# Reviewing a minibinder for a chalcone/stilbene synthase domain protein

The target is a chalcone/stilbene synthase C-terminal domain-containing protein from Mesangiospermae.

Target sequence: MVQTADIEELMVKLFSEIDGINNDWNSLFYCIHPGGRAILDKVEEKLGLNEEKLRATRHVLREYGNMGAPSVFLILDEMRKKSMEKGKATTGEGLEWGVLIGIGPGLTMETVVLRSVRIAAC

Starting binder: GMPPMSFEDMMDIFNSFIVYARPNSPLMAKAAAKKGKKPPKGKLRPLTEEELEDFVMVMFEEHLALQ

A model of the two together, with the target as the first chain:
């Protein structure tokens, strides 16, 4: 069963080995399995995220609904394309670090750290 | 409807980022188990290309199983 009760504790643990991330969750980019609006609203509330942090995730939920594992790939694709379109410095909306929260087998939550790639200025 | 997405499409998208995981994270442990291995403990680090392929394959296969 997927649980979101301790999302901030999970984030602290996940980023504990990366210097310069001092629980400033708005300094990260986000790709979250779009299980539903209520889940996204809860994550936003618990981490104190600015409205725009889940833009790519909510776009995919709105356009395609919940489609299981491929949803996170569509979110990353949306994010990198919009980052390039808007002239951002990185594939991660101009930010260096982000988090991917996906759904694994048996509806388990899978969490990994992402580092963005710089977008060529040419 | 879901747009067509091959394993190669997923790899291309993920190669626009660098994935960091601990070798014994839940997803990496599942990938290692499919190869008959127990992952070592270790720090958060970037995945090698082979490890990324394993990571994406586990997610792709589990997606197919949920269809």

All structures and binding effects here are model predictions, so experiments might show something different.

## 1. Binder positions 13 and 62

If isoleucine 13 to glutamine and glutamate 62 to leucine are applied, predicted binding stays about flat. In the binder's first helix, Gln13 keeps isoleucine's contacts with target Phe73, Leu76 and Asp77, giving up Arg80 but hydrogen bonding to the Asp77 backbone. In the third helix, position 62 trades target Pro105 for Gly104. The starting design remains the running best.

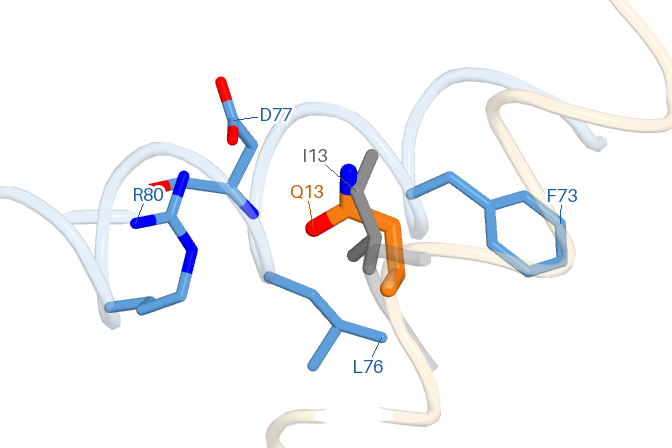
Isoleucine 13 to glutamine near target Phe73, Leu76, Asp77 and Arg80, with the old side chain gray, the new one orange and target residues blue. In every panel, a dashed line is a polar contact in that particular model; some don't hold up in repeat predictions, and the text doesn't count them.

## 2. Binder position 2

With methionine 2 to tyrosine, the binder is predicted to bind about as before. Either side chain in this loop rests against target Met67 and Pro70, so the ring seems to add little. The mutation is not kept.

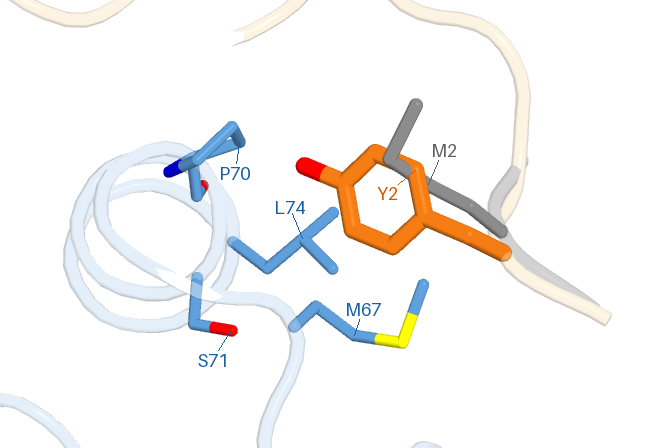
Methionine 2 to tyrosine near target Met67, Pro70, Ser71 and Leu74.

## 3. Binder positions 17 and 43

Once phenylalanine 17 to leucine and lysine 43 to threonine are introduced, the design becomes a weaker binder in the model. From its loop, Phe17 touches target Phe29, Leu76, Met79, Arg80 and Thr91, whereas leucine reaches only Leu76 and Leu114. Loop position 43 only grazes target Glu17 either way. The lost ring is the likelier cause, though this pair cannot establish that.

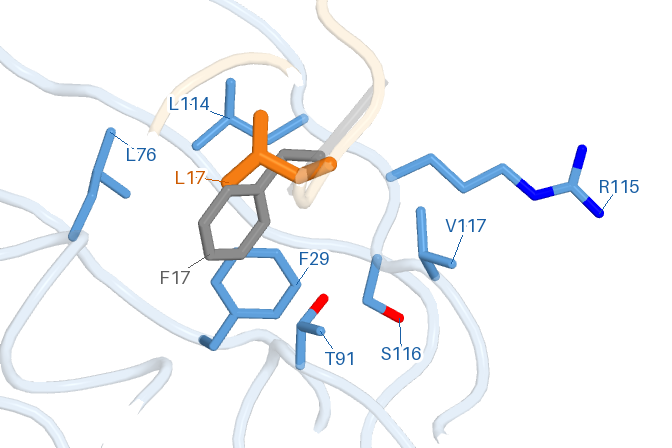
Phenylalanine 17 to leucine near target Phe29, Leu76, Thr91 and Leu114.

## 4. Binder positions 20 and 56

All told, the mutant with tyrosine 20 to arginine and valine 56 to proline is predicted to bind more weakly. Arg20, on the binder's strand, still touches target Trp97 and Val113, but replaces a hydrogen bond to Arg115 with a nearby like charge. Pro56 packs against target Phe73, yet proline can distort the third helix. Either could be responsible.

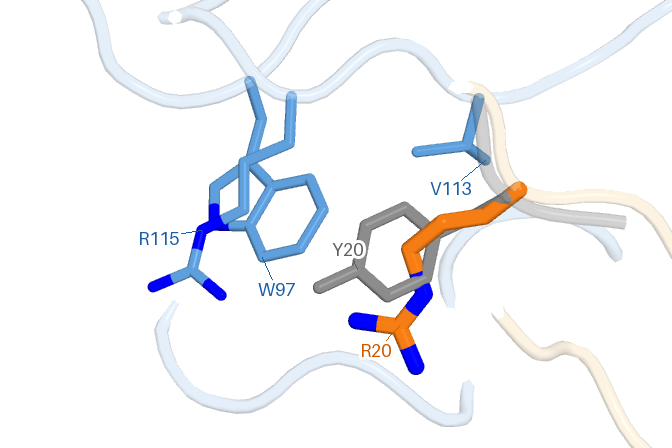
Tyrosine 20 to arginine near target Trp97, Val113 and Arg115.

## 5. Binder position 5

If methionine 5 to phenylalanine is applied, computed binding holds roughly level. Both hydrophobic side chains cover target Phe73 and Leu74 from this loop, while the mutant loses the salt bridge from binder Asp12 to target Arg80. Methionine stays.

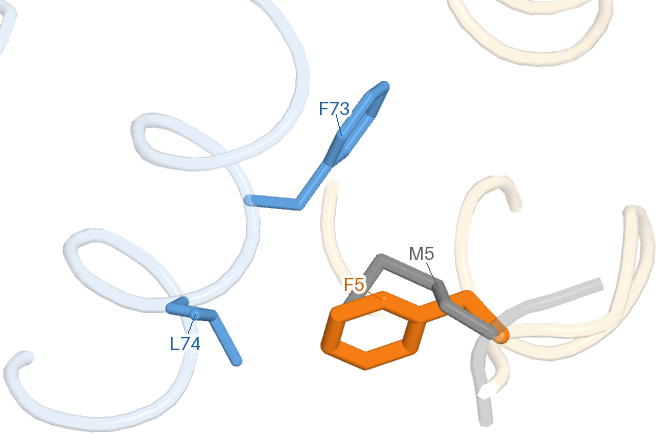
Methionine 5 to phenylalanine near target Phe73 and Leu74.

## 6. Binder positions 18 and 27

Given isoleucine 18 to leucine and leucine 27 to lysine, the binder is expected to bind less readily. Leu18 preserves the strand's backbone hydrogen bond with target Arg115. Lys27, in the second helix, keeps leucine's contacts with target Glu110 but forms no salt bridge. Elsewhere, binder Arg22 loses its salt bridge to target Glu17, and binder Phe55 leaves target Val112. Neither mutation can be singled out here.

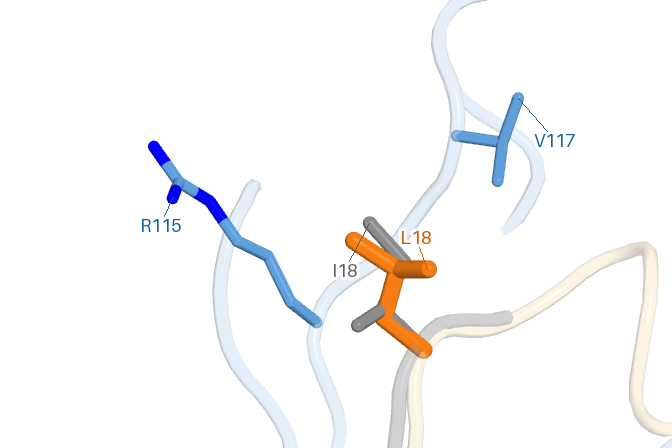
Isoleucine 18 to leucine near target Arg115 and Val117.

## 7. Binder position 27

Once leucine 27 to threonine is introduced, the design becomes a tighter binder by prediction. Threonine retains the backbone hydrogen bond to target Glu110 and adds another through its hydroxyl, a natural partner for a carboxylate. Nearby, binder Ser25 also bonds to Glu110, and binder Pro26 meets target Thr108. This small network may explain the gain, and the mutant becomes the running best.

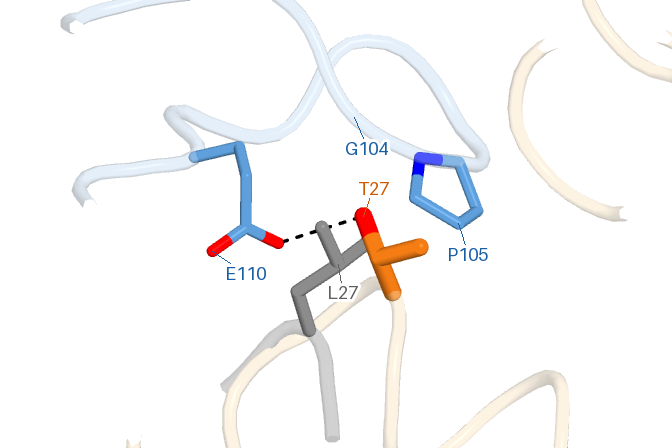
Leucine 27 to threonine near target Gly104, Pro105 and Glu110.

## 8. Binder positions 2 and 17

The mutant with methionine 2 to glutamate and phenylalanine 17 to isoleucine binds more weakly in the model than the running best. Charged Glu2 lets go of the nonpolar target residues Met67 and Pro70. Ile17 keeps target Phe29 and Leu114 and picks up Ser116, but loses Leu76 and Thr91. Both losses may contribute.

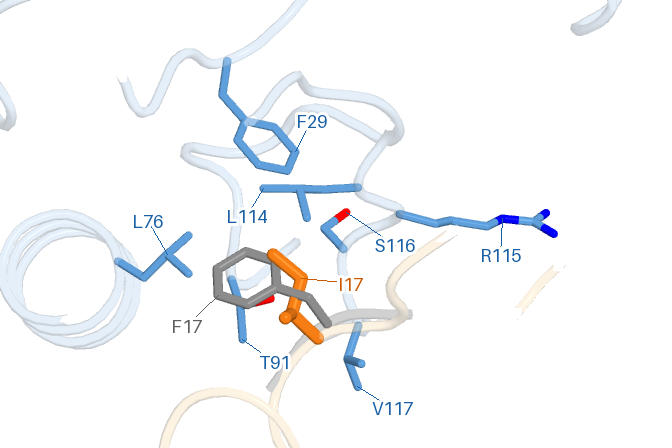
Phenylalanine 17 to isoleucine near target Phe29, Leu76, Thr91, Leu114 and Ser116.

## 9. Binder positions 14 and 63

If phenylalanine 14 to tryptophan and histidine 63 to tyrosine are applied, predicted binding barely moves. Trp14, in the first helix, still meets target Phe73, Leu76 and Leu100, and Tyr63, in the third, still meets Pro70. The larger rings fit without finding new partners, and neither is kept.

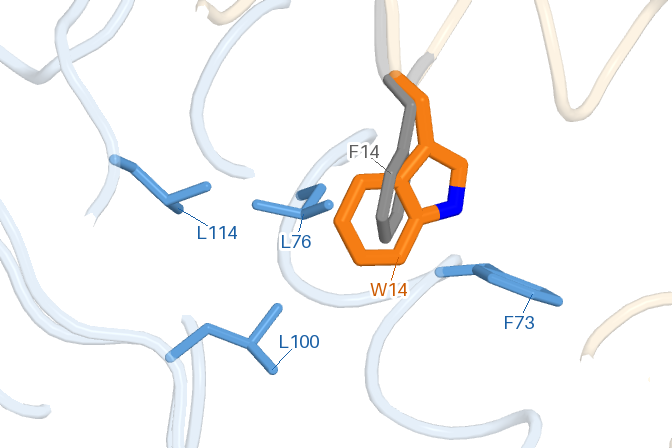
Phenylalanine 14 to tryptophan near target Phe73, Leu76, Leu100 and Leu114.

## 10. Binder positions 46 and 52

With proline 46 to lysine and leucine 52 to asparagine, the binder is predicted to bind more readily. Neither position, in a loop and the third helix respectively, touches the target consistently before or after. Elsewhere, binder Leu44, Met59 and Leu66 gain target Val113, Ala69 and Pro70, respectively, while binder Phe14 and Val19 lose contacts. The binder may settle differently, but the contacts give no clear explanation. Both mutations enter the running best.

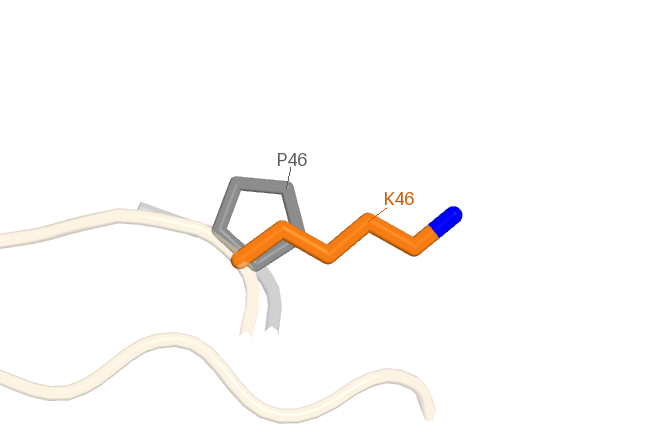
Proline 46 to lysine, with no target residue close enough to be drawn.

## 11. Binder position 17

Once phenylalanine 17 to isoleucine is introduced alone, the design becomes a weaker predicted binder. Isoleucine holds target Phe29 and Leu114 and gains Arg115 and Ser116, but leaves Leu76, Met79, Arg80 and Thr91. Binder Ile13 and Ser16 also lose their packing and hydrogen bond, respectively, with target Arg80. The shorter, branched side chain apparently cannot bridge the target's helix and strand as the ring does.

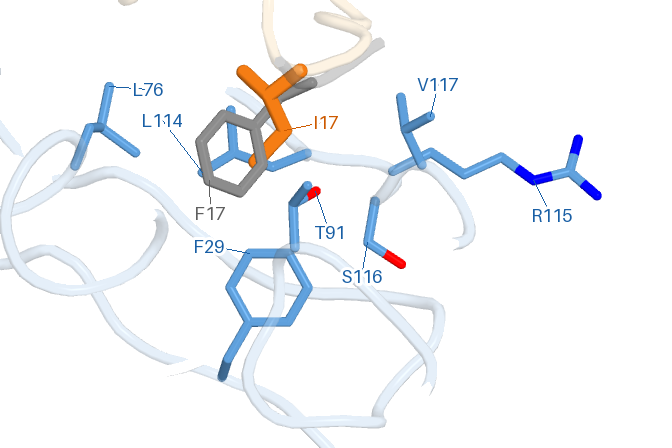
Phenylalanine 17 to isoleucine near target Phe29, Leu76, Thr91 and Leu114 through Val117.

## 12. Binder positions 13 and 17

All told, the mutant with isoleucine 13 to glutamine and phenylalanine 17 to valine is predicted to bind far more weakly. Of the ring's target partners, valine keeps only Leu114. Gln13 hydrogen bonds to target Asp77 but leaves Arg80, which also loses hydrogen bonds from binder Asp12 and Ser16. Glutamine was tolerated in mutant 1, so the small valine is the main suspect, although the two may compound each other.

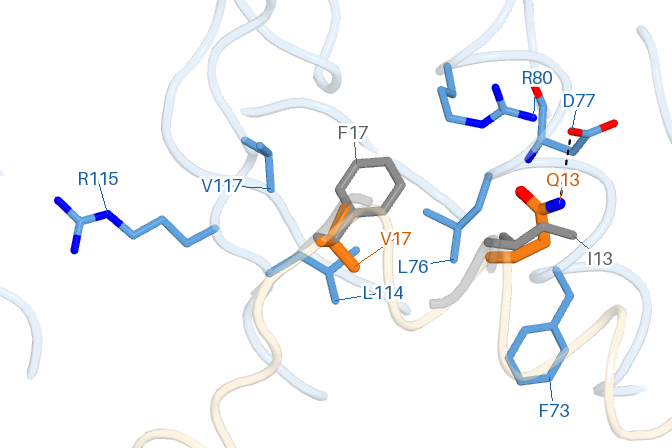
Phenylalanine 17 to valine and isoleucine 13 to glutamine near target Phe73, Leu76, Asp77, Arg80 and Leu114.

## 13. Binder position 18

If isoleucine 18 to leucine is applied alone, computed binding stays about flat. Packing and backbone pairing with target Arg115 persist, suggesting that side-chain branching matters little here. This points toward Lys27 as the problem in mutant 6, though the background has since changed. Isoleucine stays.

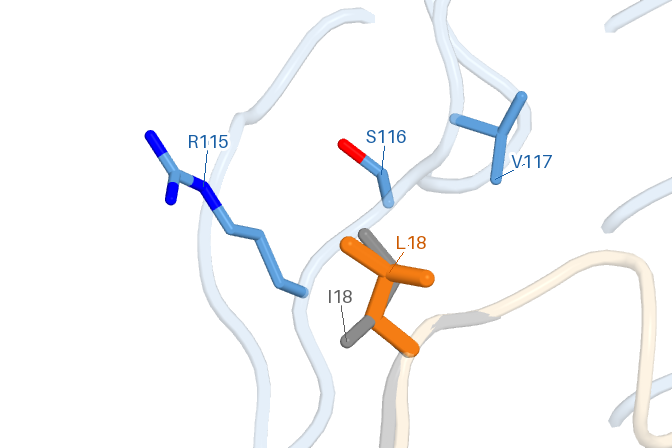
Isoleucine 18 to leucine near target Arg115, Ser116 and Val117.

## 14. Binder position 27

With threonine 27 to leucine, a reversal of the earlier mutation, the binder is expected to bind much as the running best does. Leucine loses the hydroxyl bond to target Glu110, keeps the backbone bond, and packs against Glu110 and Pro105. That packing may compensate, so threonine's advantage seems to depend on the rest of the binder. Threonine is retained.

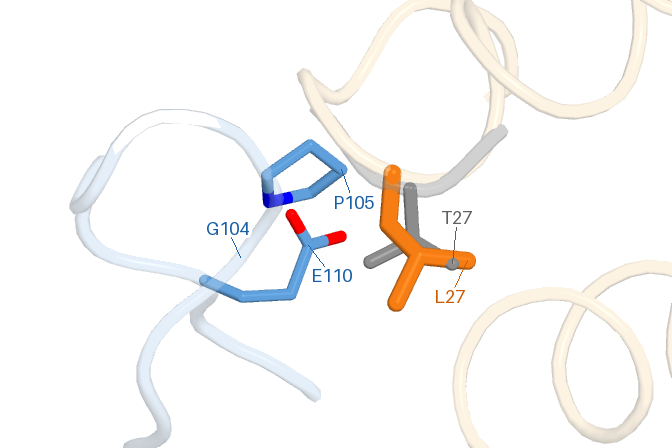
Threonine 27 to leucine near target Gly104, Pro105 and Glu110.

## 15. Binder positions 1 and 20

Once glycine 1 to glutamate and tyrosine 20 to methionine are introduced, the design becomes a weaker binder in the model. The terminal residue hardly touches the target either way, and Met20 keeps tyrosine's contacts with target Trp97 and Val113. Binder Ser16, Phe17 and Leu44 lose packing with target Arg80, Leu114 and Leu14, respectively, but which mutation causes the decline is unclear.

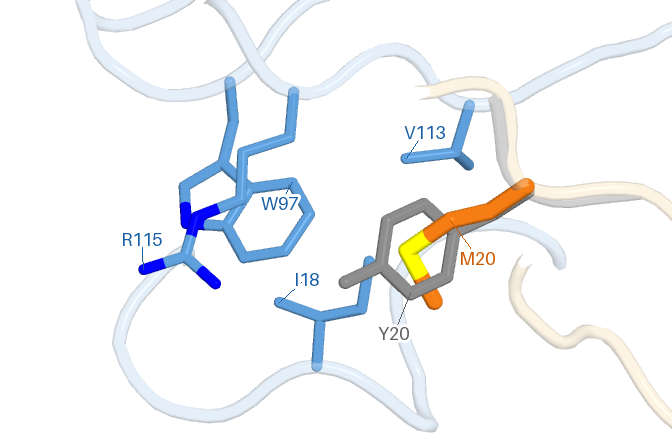
Tyrosine 20 to methionine near target Ile18, Trp97, Val113 and Arg115.

## 16. Binder positions 17 and 55

The mutant with phenylalanine 17 to methionine and phenylalanine 55 to glutamate is predicted to bind far more weakly. Met17 covers much of the ring's site but misses target Met79 and Arg80. In the third helix, Glu55 abandons phenylalanine's packing against target Glu110 and Val112, a poor setting for another negative charge. The large drop may reflect both changes.

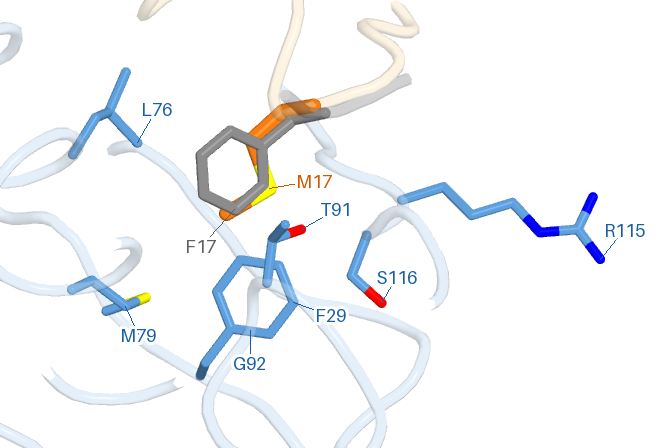
Phenylalanine 17 to methionine near target Phe29, Leu76, Met79, Thr91 and Ser116.

## 17. Binder position 17

If phenylalanine 17 to leucine is applied alone, predicted binding goes down. Leucine touches target Leu76, Leu114 and Ser116 but loses Phe29, Met79, Arg80 and Thr91. As with every replacement tried here, the hydrogen bond from binder Ser16 to target Arg80 disappears. Hydrophobicity alone seems insufficient without the ring's size and shape.

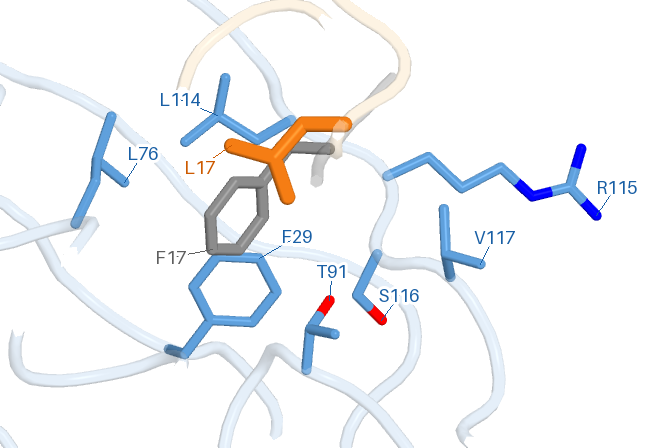
Phenylalanine 17 to leucine near target Phe29, Leu76, Thr91, Leu114 and Ser116.

## 18. Binder position 20

Given tyrosine 20 to leucine, the binder binds about as before in the model. Leucine maintains the packing against target Trp97 and Val113 and the backbone bond to Val113, so an aromatic ring appears optional. The running best is unchanged.

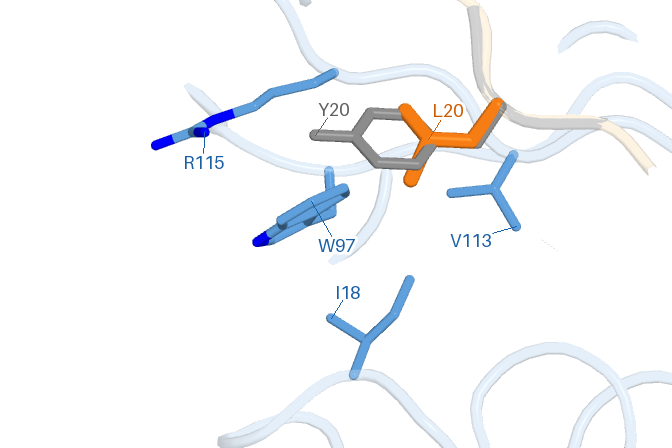
Tyrosine 20 to leucine near target Ile18, Trp97, Val113 and Arg115.

## 19. Binder position 20

Once tyrosine 20 to glutamate is introduced, the design becomes a weaker predicted binder. Glu20 keeps the backbone bond and touches target Trp97, but stops packing against Val113 and forms no salt bridge with Arg115. A carboxylate probably suits this nonpolar patch poorly, and tyrosine stays.

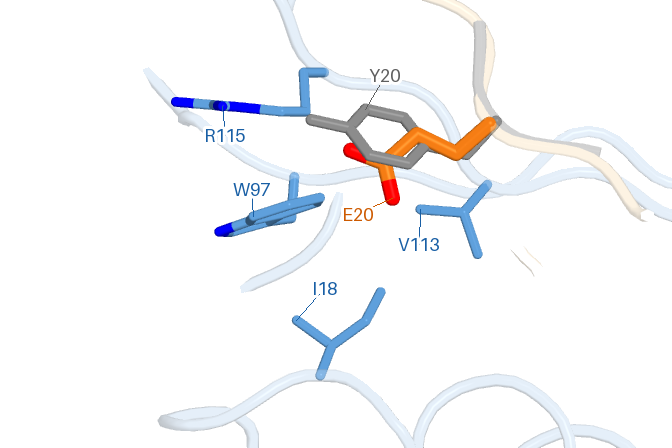
Tyrosine 20 to glutamate near target Ile18, Trp97, Val113 and Arg115.

## The resulting design

The best design overall is mutant 10, carrying leucine 27 to threonine, proline 46 to lysine and leucine 52 to asparagine. It is predicted to bind far better than the starting design, with a confidently modelled interface.

Final binder: GMPPMSFEDMMDIFNSFIVYARPNSPTMAKAAAKKGKKPPKGKLRKLTEEENEDFVMVMFEEHLALQ

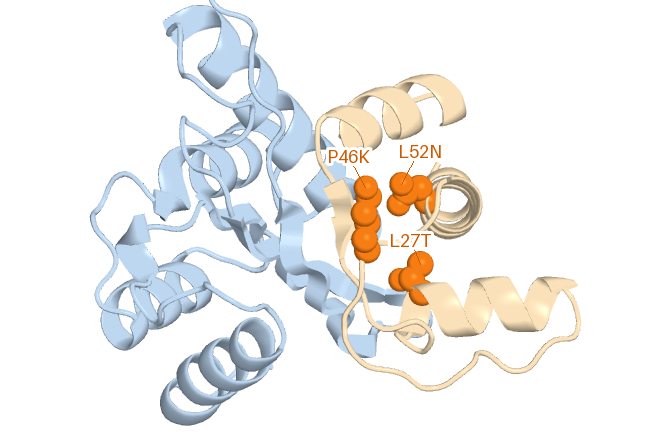
The final complex, with the target pale blue, the binder pale orange and the side chains that differ from the start as orange spheres.

## What the target wants

Above all, the predictions favor phenylalanine at binder position 17, spanning target Phe29, Leu76, Met79, Arg80, Thr91 and Leu114. Leucine and isoleucine each lower predicted binding alone, and valine and methionine appear only in far weaker double mutants.

The favored design pairs the backbone of binder positions 18 and 20 with target Arg115 and Val113. Isoleucine or leucine serves at 18, and tyrosine or leucine at 20. Binder Ser25 and Thr27 hydrogen bond to target Glu110, though leucine does comparably at 27 in the final background. Binder Met2, Met5, Ile13, Phe14, Met59 and His63 cover the largely nonpolar target surface around Pro70, Phe73 and Leu74, where the larger aromatics tried bring no predicted gain. Lys46 and Asn52 are favored as a pair, despite lacking steady target contacts.

The predictions argue against shrinking binder Phe17 or placing glutamate at 20. Glutamate at binder positions 1, 2 or 55, arginine or methionine at 20, lysine at 27 and proline at 56 also deserve caution, though each was tested only alongside another mutation.